Refining an antibody Fv against 2-hydroxy-3-oxopropionate reductase

The target is 2-hydroxy-3-oxopropionate reductase from Enterobacteriaceae, possibly just one domain of it: MKLGFIGLGIMGTPMAINLARAGHQLHVTTIGPVADELLSLGAVSVETARQVTEAADIIFIMVPDTPQVEEVSVG

The starting binder, numbered sequentially along each of its VH and VL chains, is: VH: QITLKESGPTLVKPTQTLTLTCTFSGFSLDNDFDIDSWIRQPPGKALEWLALIIGDTYKSNNPSLKSRLTVTKDTSKNQVVLTMTNMDPVDTATYYCARMGERLGLAYWGQGTLVTVSS VL: DIQMTQSPSSLSTSVGDRVTITCRASQGIIKNLAWYQQKPGKAPKLLIYEASSLQSGVASRFSGSGSGTDFTFTISSLQPEDVATYFCQQDLTSIFTFGQGTKLEIK

Structure prediction before any mutation:
Amino acid sequence: MKLGFIGLGIMGTPMAINLARAGHQLHVTTIGPVADELLSLGAVSVETARQVTEAADIIFIMVPDTPQVEEVSVG
Amino acid sequence: QITLKESGPTLVKPTQTLTLTCTFSGFSLDNDFDIDSWIRQPPGKALEWLALIIGDTYKSNNPSLKSRLTVTKDTSKNQVVLTMTNMDPVDTATYYCARMGERLGLAYWGQGTLVTVSS
Amino acid sequence: DIQMTQSPSSLSTSVGDRVTITCRASQGIIKNLAWYQQKPGKAPKLLIYEASSLQSGVASRFSGSGSGTDFTFTISSLQPEDVATYFCQQDLTSIFTFGQGTKLEIK
Repeated sequence: MKLGFIGLGIMGTPMAINLARAGHQLHVTTIGPVADELLSLGAVSVETARQVTEAADIIFIMVPDTPQVEEVSVG
Repeated sequence: QITLKESGPTLVKPTQTLTLTCTFSGFSLDNDFDIDSWIRQPPGKALEWLALIIGDTYKSNNPSLKSRLTVTKDTSKNQVVLTMTNMDPVDTATYYCARMGERLGLAYWGQGTLVTVSS
Repeated sequence: DIQMTQSPSSLSTSVGDRVTITCRASQGIIKNLAWYQQKPGKAPKLLIYEASSLQSGVASRFSGSGSGTDFTFTISSLQPEDVATYFCQQDLTSIFTFGQGTKLEIK
């Protein structure tokens, strides 16, 4: 099945990896890097939500990561 | 400042096609990731999701309603349109349009419009 | 699609009481769950997104928790204006589903 991810982050990446391991074809767009394992499983990283939605039958809507706020506050 | 308003007929006869328009005002995010949805609610009953559109091309419909639903978006008019074919009295409901916020969740809702399907 | 089951269907309790409503997903939805409040004759109002995040302008007595399949919505101290029907909804995929609702009343 062709699956699309708009967003990935800490919460979405494990799900995407499991779906790719199950043989689904993934197109993903996210801020920041796409996990190496996901790419090695054949996931396609694209720049825009339209590119995801044009390639996929079902879209997963993920929460974007909150950048670096928690680590800074520990200092 | 974003407002949504549903418009269209309030009375439809069985077998007719319903066309509802959602007009967006105030805040315009014309981009490929805006998610707009139609939801209905029969009087005194639960909310039922009908359809959504992401950007202006990706469409997803409630599987239980099959091909009765068509959603389109006209970004030049800031409108999302729902078409529902072969209306039946059980389709009598308040119809809402809604938009997903910057985070998850349908953050913006229209006031709703009651559509009665009756002879 | 992903089925959402709310419990209880209705609830009658007293002002000041703690209210708990649960929502169970038929499969894992991570934290992609929203809670809505609907008063008679009005559109639903988003209270909680991402399972536990409070929407701007929503009173702090409302909270949500959970992940995976089991989610909880709590009103820490019921107020008269909280009389409404409450719905959960998953937005993990492009096929949304709502729970059947919980009607909350004051004794």

All structures and shifts in binding here come from computation, not measurement.

Q: Would changing VH Arg103 to Tyr be a step backward for this binder?

A: Yes, predicted binding worsens. In CDR-H3, the arginine grazes target Val63 and Pro64, while the tyrosine grazes only Pro64. Such faint contacts do little to explain the loss. The starting design remains the incumbent, the best so far and the basis of the next trial.

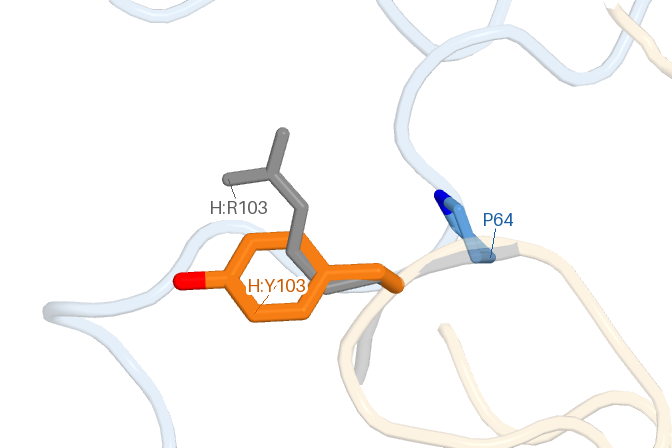
VH Arg103 to Tyr near target Pro64, with the old binder laid onto the new pose, the old side chain gray, the new one orange and the target residue blue. In every panel, a dashed line is a polar contact in that particular model; the text goes by what most predictions agree on, which may be fewer bonds.

Q: Up, down or flat: where does binding go with VL Asn32 to Leu, Leu92 to Tyr and Thr93 to Ile?

A: Far down, by prediction, so the incumbent stays. VL Asn32 in CDR-L1 hydrogen-bonds to the backbone of target Ile61, which a leucine side chain cannot do. In CDR-L3, VL Leu92 lies against target Met15 and Phe60 and bonds backbone to backbone with Ile61, while VL Thr93 meets target Ile58 and Phe60. The variant cannot be placed reliably on the target, so a lost bond or crowding is only a guess at the cause.

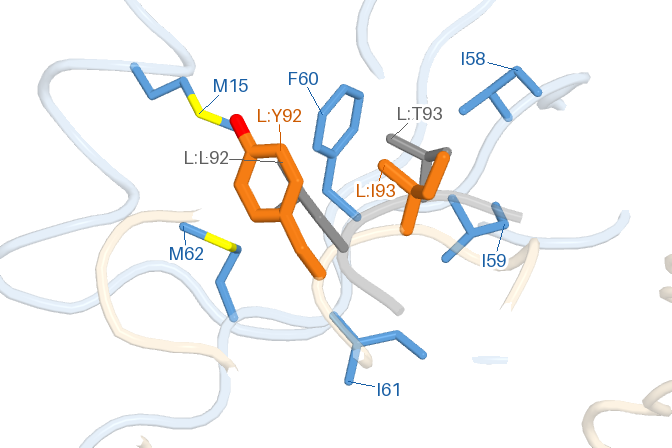
VL Leu92 to Tyr and Thr93 to Ile, with target Met15 and Ile58 through Met62.

Q: Does combining VH Thr57 to Leu with VL Ile30 to Lys and Leu92 to Met hurt binding?

A: Yes, it is predicted to hurt badly, and the incumbent stands. Beforehand, VH Thr57 in CDR-H2 only brushes target Arg50, VL Ile30 in CDR-L1 rests on target Met11 and Met15, and VL Leu92 covers target Met15 and Phe60. A charged lysine may suit those oily methionines poorly, but with three changes and no trustworthy binding position, none can be singled out.

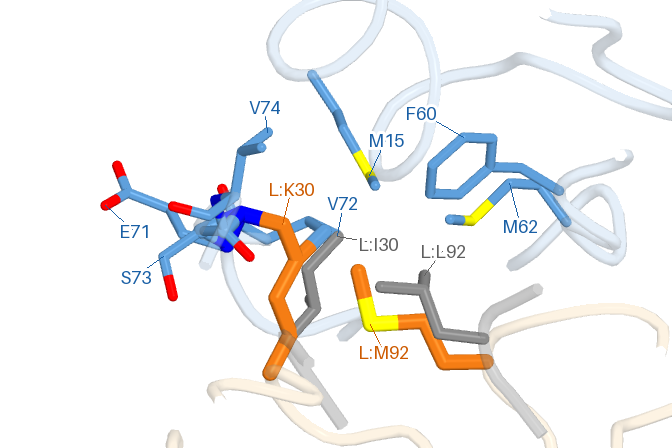
VL Ile30 to Lys and Leu92 to Met, with target residues including Met15, Phe60 and Met62.

Q: Do VL Ile30 to Gln and Glu50 to Leu affect how the binder holds the target?

A: They seem to: modelled binding weakens. VL Gln30 keeps the contact with target Met15 but loses Met11. In CDR-L2, VL Leu50 sits against target Val63 as the glutamate did. Poorer coverage of the methionines by a polar side chain is a plausible cause, though the trial does not separate the changes. Neither is kept.

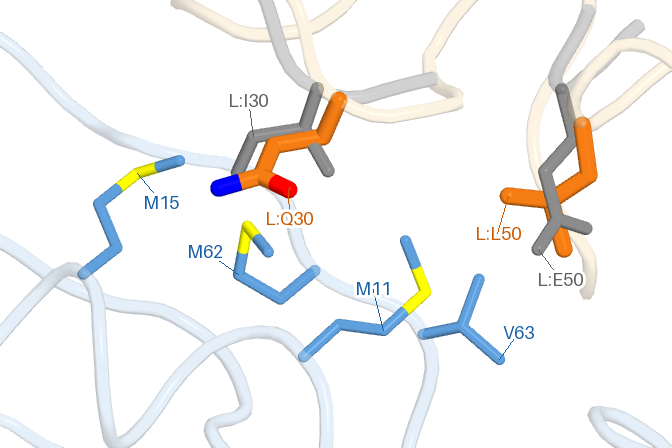
VL Ile30 to Gln and Glu50 to Leu, with target Met11, Met15, Met62 and Val63.

Q: Would you expect VH Thr57 to Val plus Tyr58 to Met to improve, impair or maintain binding?

A: The pair is expected to impair it severely and is dropped. In the incumbent's CDR-H2, VH Thr57 skims target Arg50, while VH Tyr58 leans on target Thr53 and Ile59 and hydrogen-bonds to the backbone of target Asp57. The changes remove two hydroxyls and an aromatic ring. Any of these might matter, but the variant's placement is too uncertain to tell.

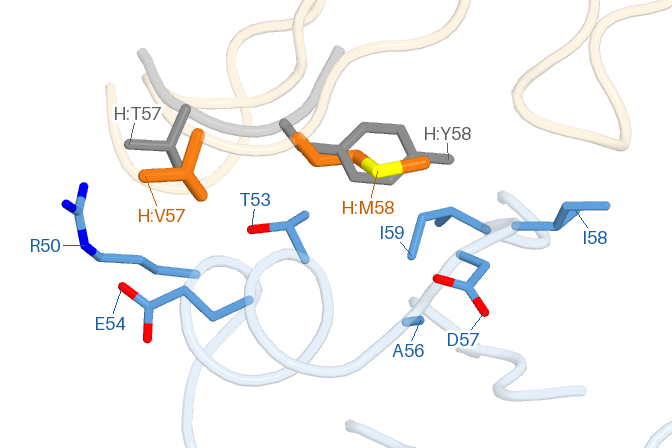
VH Thr57 to Val and Tyr58 to Met, with target residues including Arg50, Thr53, Asp57 and Ile59.

Q: Would VH Ile35 to Val, with VL Ile30 to Leu and Ser94 to Tyr, set the binder back?

A: Yes, predicted binding falls a long way, and the incumbent holds. VH Ile35 in CDR-H1 touches target Ile61, and VL Ile30 touches target Met11 and Met15. VL Ser94 in CDR-L3 nestles against target Ile59 and makes two hydrogen bonds to its backbone, one through its own backbone. A bulky tyrosine could disrupt this close pairing, though no dependable model of the new complex exists to show it.

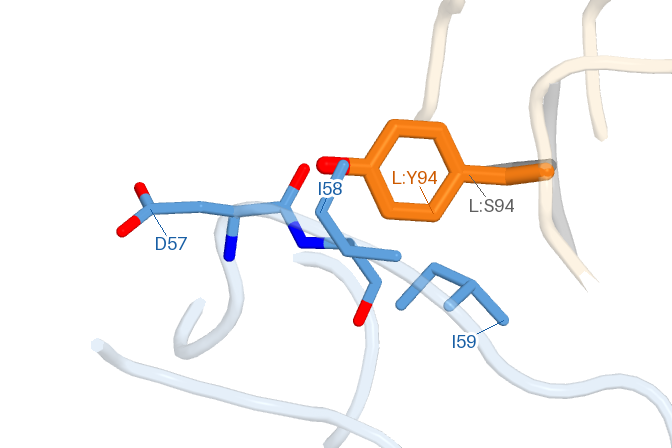
VL Ser94 to Tyr, with the variant laid onto the earlier design's pose beside target Asp57, Ile58 and Ile59.

Q: With VH Gly55 to Leu and VL Asp91 to Ser, is binding up, down or flat?

A: Up, in the computation. VH Gly55 in CDR-H2 has no lasting target contact, whereas leucine lies against target Arg50, whose long side chain offers a hydrocarbon stretch. VL residue 91 in CDR-L3 only grazes target Ile61 either way. Elsewhere, VH Thr57 gains a hydrogen bond to target Thr53, while packing is lost between VH Asp32 and target Arg50 and between VL Ser94 and target Ile59. A better seated CDR-H2 may explain the gain, but the changes share the credit, and both enter the new incumbent.

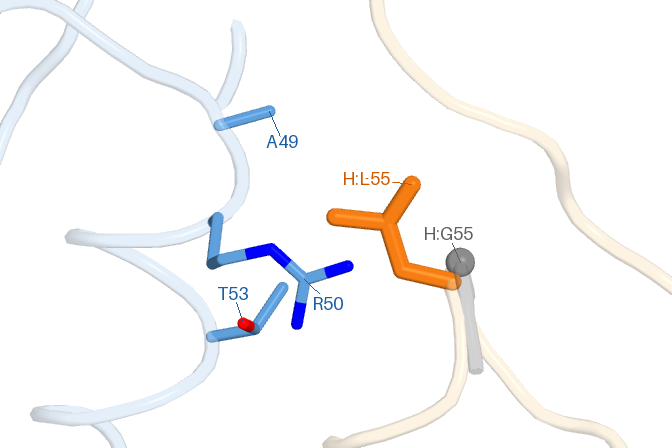
VH Gly55 to Leu, with target Ala49, Arg50 and Thr53.

Q: Does VH Tyr58 to Phe hurt binding?

A: No, it is predicted to help. The ring still meets target Thr53, Asp57 and Ile59, although removing the hydroxyl removes the hydrogen bond to the Asp57 backbone. VL Ser94 also regains its packing against target Ile59. The ring seems to be the useful part, and the bond may not repay the cost of taking a hydroxyl out of water. VH Phe58 joins the incumbent.

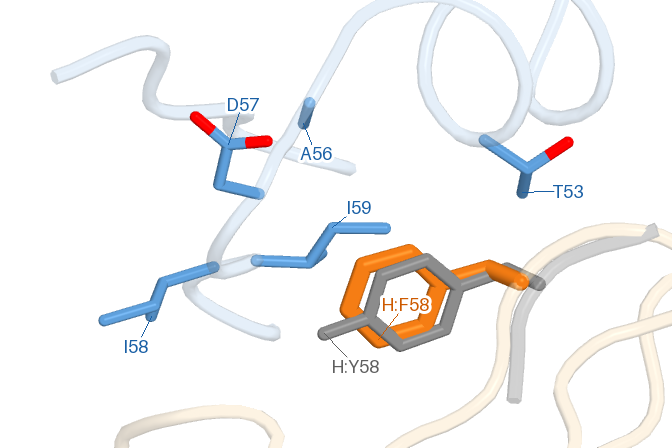
VH Tyr58 to Phe, with target Thr53 and Ala56 through Ile59.

Q: Do VH Leu55 to Ile, VH Phe58 to Tyr and VL Asn32 to Gly make a difference to binding?

A: Apparently so: computed binding is much weaker, and all three are discarded. VH Ile55 keeps target Arg50 and adds Ala49, and VH Tyr58 restores the bond to target Asp57. VL Gly32 gives up the bond to target Ile61, and VL Thr93 slips off target Ile58. The previous trial suggests that tyrosine accounts for some of the loss, but the other changes' shares are unknown.

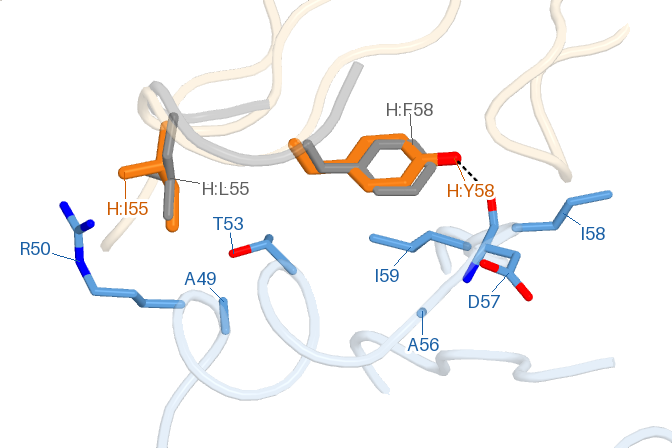
VH Leu55 to Ile and Phe58 to Tyr, with target residues including Ala49, Arg50, Thr53, Asp57 and Ile59.

Q: Is binding improved, impaired or maintained by VH Glu102 to Met with VL Leu92 to Ile and Thr93 to Ile?

A: Likely maintained, the prediction says. VH residue 102 in CDR-H3 has no stable target contact in either form. VL Ile92 keeps the backbone bond to target Ile61 but trades Met15 and Phe60 for Met62, and VL Ile93 keeps target Phe60 but loses Ile58. VH Asp32 and Leu55 pick up target Val74. Gains and losses may cancel, and the incumbent is unchanged.

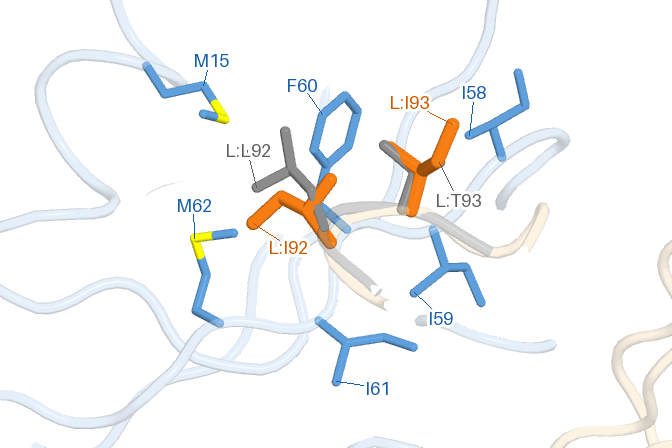
VL Leu92 to Ile and Thr93 to Ile, with target Met15 and Ile58 through Met62.

Q: Which word fits binding after VH Leu55 to Gly and Leu104 to Ile: stronger or weaker?

A: Weaker, as modelled. VH Gly55 loses target Arg50, and the bond from VH Thr57 to target Thr53 disappears, although VH Asp32 now packs and forms a salt bridge with that arginine. In CDR-H3, VH Ile104 reaches target Ile61 as well as the Val63 that leucine touches. The result fits a useful role for VH Leu55 without isolating it. The incumbent keeps both leucines.

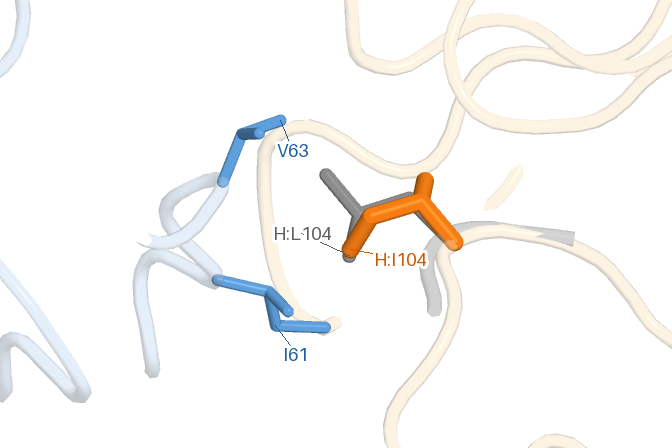
VH Leu104 to Ile, with target Ile61 and Val63.

Q: Would VH Asp32 to Glu, with VL Ile30 to Leu and Leu92 to Ile, be a step backward?

A: No, the prediction is more like standing still, so the incumbent remains. Neither acid at VH position 32 in CDR-H1 holds a steady contact. VL Leu30 covers target Met11, Met15 and Met62, as isoleucine now does. VL Ile92 again swaps target Met15 and Phe60 for Met62 while keeping its backbone bond. These VL sites appear to tolerate similar aliphatic side chains.

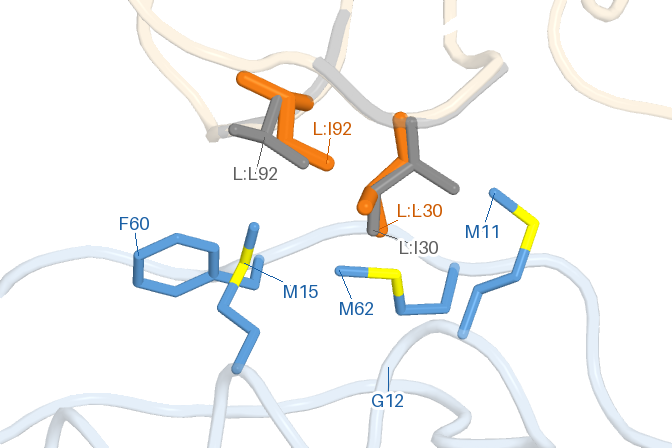
VL Ile30 to Leu and Leu92 to Ile, with target Met11, Gly12, Met15, Phe60 and Met62.

Q: Up, down or flat for VH Phe33 to Leu, VH Leu104 to Gly and VL Ile30 to Leu?

A: Predicted binding goes up, and all three pass into the incumbent. In CDR-H1, VH Leu33 retains target Ile6 but lets go of Ala49. VH Gly104 scarcely reaches target Val63, where leucine packed, and VL Leu30 keeps the same three target methionines. VL Lys31 gains target Met11 and VL Glu50 gains target Pro64, while VL Asn32 loses its bond to target Ile61. Less bulk on VH may let VL settle differently, but this trial alone cannot assign credit.

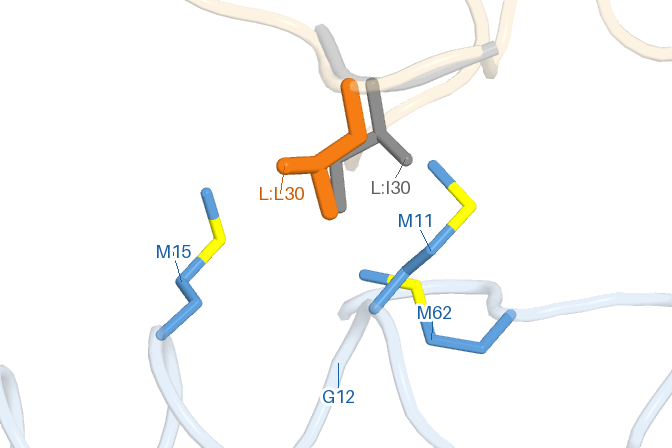
VL Ile30 to Leu, with target Met11, Gly12, Met15 and Met62.

Q: Does VL Leu92 to Trp harm binding?

A: Yes, computed binding suffers, and leucine stays. Tryptophan retains target Met15, Phe60 and the backbone bond to Ile61, and adds packing with target Phe5, Ile61 and Met62. Its neighbor VL Thr93, however, loses target Ile58. The large ring may disturb the fit of CDR-L3 even while touching more of the target.

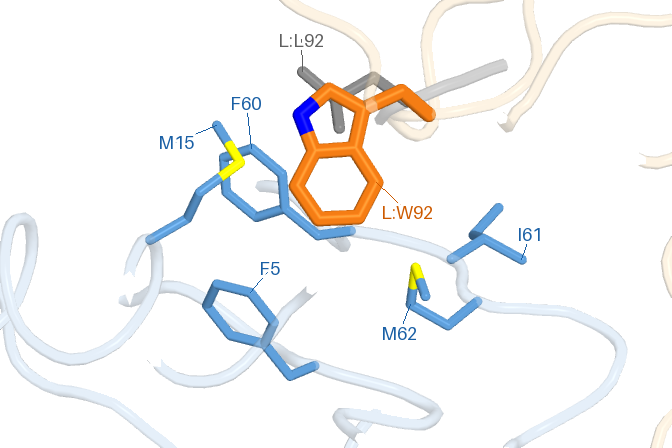
VL Leu92 to Trp, with target Phe5, Met15, Phe60, Ile61 and Met62.

Q: Does VH Thr57 to Val affect binding?

A: It seems to: predicted binding weakens sharply, so the incumbent keeps threonine. Valine has nearly the same shape, but a methyl replaces the hydroxyl, and the hydrogen bond to target Thr53 gives way to packing against Thr53 and Glu54. VH Arg103 gains target Asp65, while VL Glu50 loses target Pro64. The likely lesson is that this polar face of the target helix prefers a hydrogen-bonding partner.

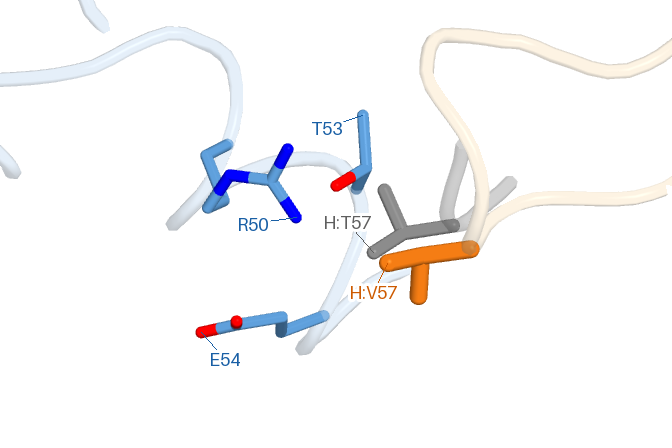
VH Thr57 to Val, with target Arg50, Thr53 and Glu54.

Q: What is your estimate for VH Gly104 to Leu: does it improve, impair or maintain binding?

A: It is expected to impair binding, and glycine stays. Where glycine only skims target Val63, leucine packs against target Ile61. VL Asn32 recovers its bond to that residue's backbone, but VL Glu50 loses target Pro64. This lone reversal shows that the predictions prefer glycine here, perhaps because it gives CDR-H3 room or flexibility.

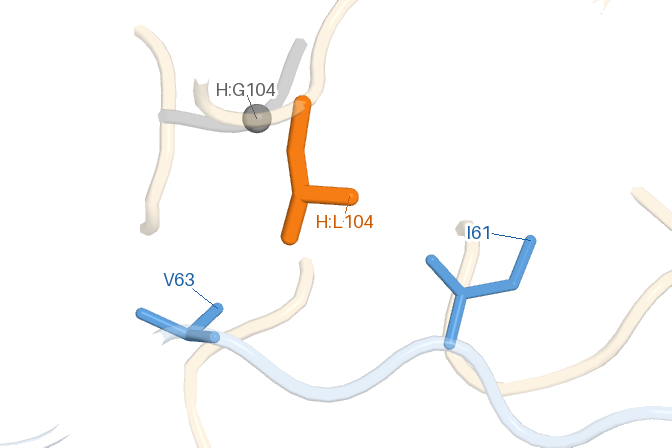
VH Gly104 to Leu, with target Ile61 and Val63.

The incumbent therefore ends as the best design, carrying VH Phe33 to Leu, Gly55 to Leu, Tyr58 to Phe and Leu104 to Gly, with VL Ile30 to Leu and Asp91 to Ser. It is predicted to bind far better than the start, and its interface is modelled with confidence.

Its sequence is: VH: QITLKESGPTLVKPTQTLTLTCTFSGFSLDNDLDIDSWIRQPPGKALEWLALIILDTFKSNNPSLKSRLTVTKDTSKNQVVLTMTNMDPVDTATYYCARMGERGGLAYWGQGTLVTVSS VL: DIQMTQSPSSLSTSVGDRVTITCRASQGILKNLAWYQQKPGKAPKLLIYEASSLQSGVASRFSGSGSGTDFTFTISSLQPEDVATYFCQQSLTSIFTFGQGTKLEIK

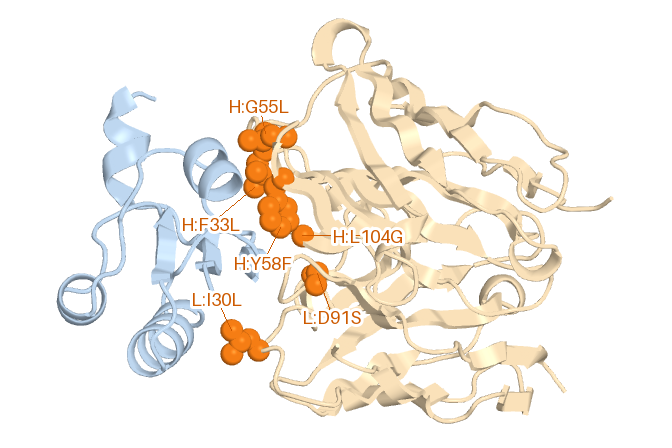
The whole final complex, with the target pale blue, the binder pale orange and side chains that differ from the start as orange spheres.

The predictions favor a binder that pairs with the target strand from Ile58 to Ile61. VL Leu92 and Ser94 supply backbone hydrogen bonds, while VL Thr93, VL Phe96, VH Ile35 and VH Ile54 pack around this hydrophobic stretch. Leucine or isoleucine suits VL positions 30 and 92, beside the target's methionines. At the edges, VH Leu33 meets target Ile6, VL Lys31 meets target Met11, and VL Glu50 meets target Pro64.

Along the target helix bearing Arg50 and Thr53, the predictions favor mixed chemistry in CDR-H2: a hydroxyl at VH position 57 and a plain aromatic ring at 58. Beside them, VH Asp56, never varied, forms a salt bridge with target Arg50, and VH Leu55, tested only alongside other changes, packs against it.

Single changes argue against valine at VH 57, tyrosine at VH 58 or 103, leucine in place of glycine at VH 104, and tryptophan at VL 92. Combined changes cast less certain doubt on polar residues at VL 30, bulk at VL 94 and replacing VL Asn32. Overall, the predictions favor moderate side chains that preserve the strand pairing and the hydrogen bond to the helix, and extra contacts alone are a poor guide.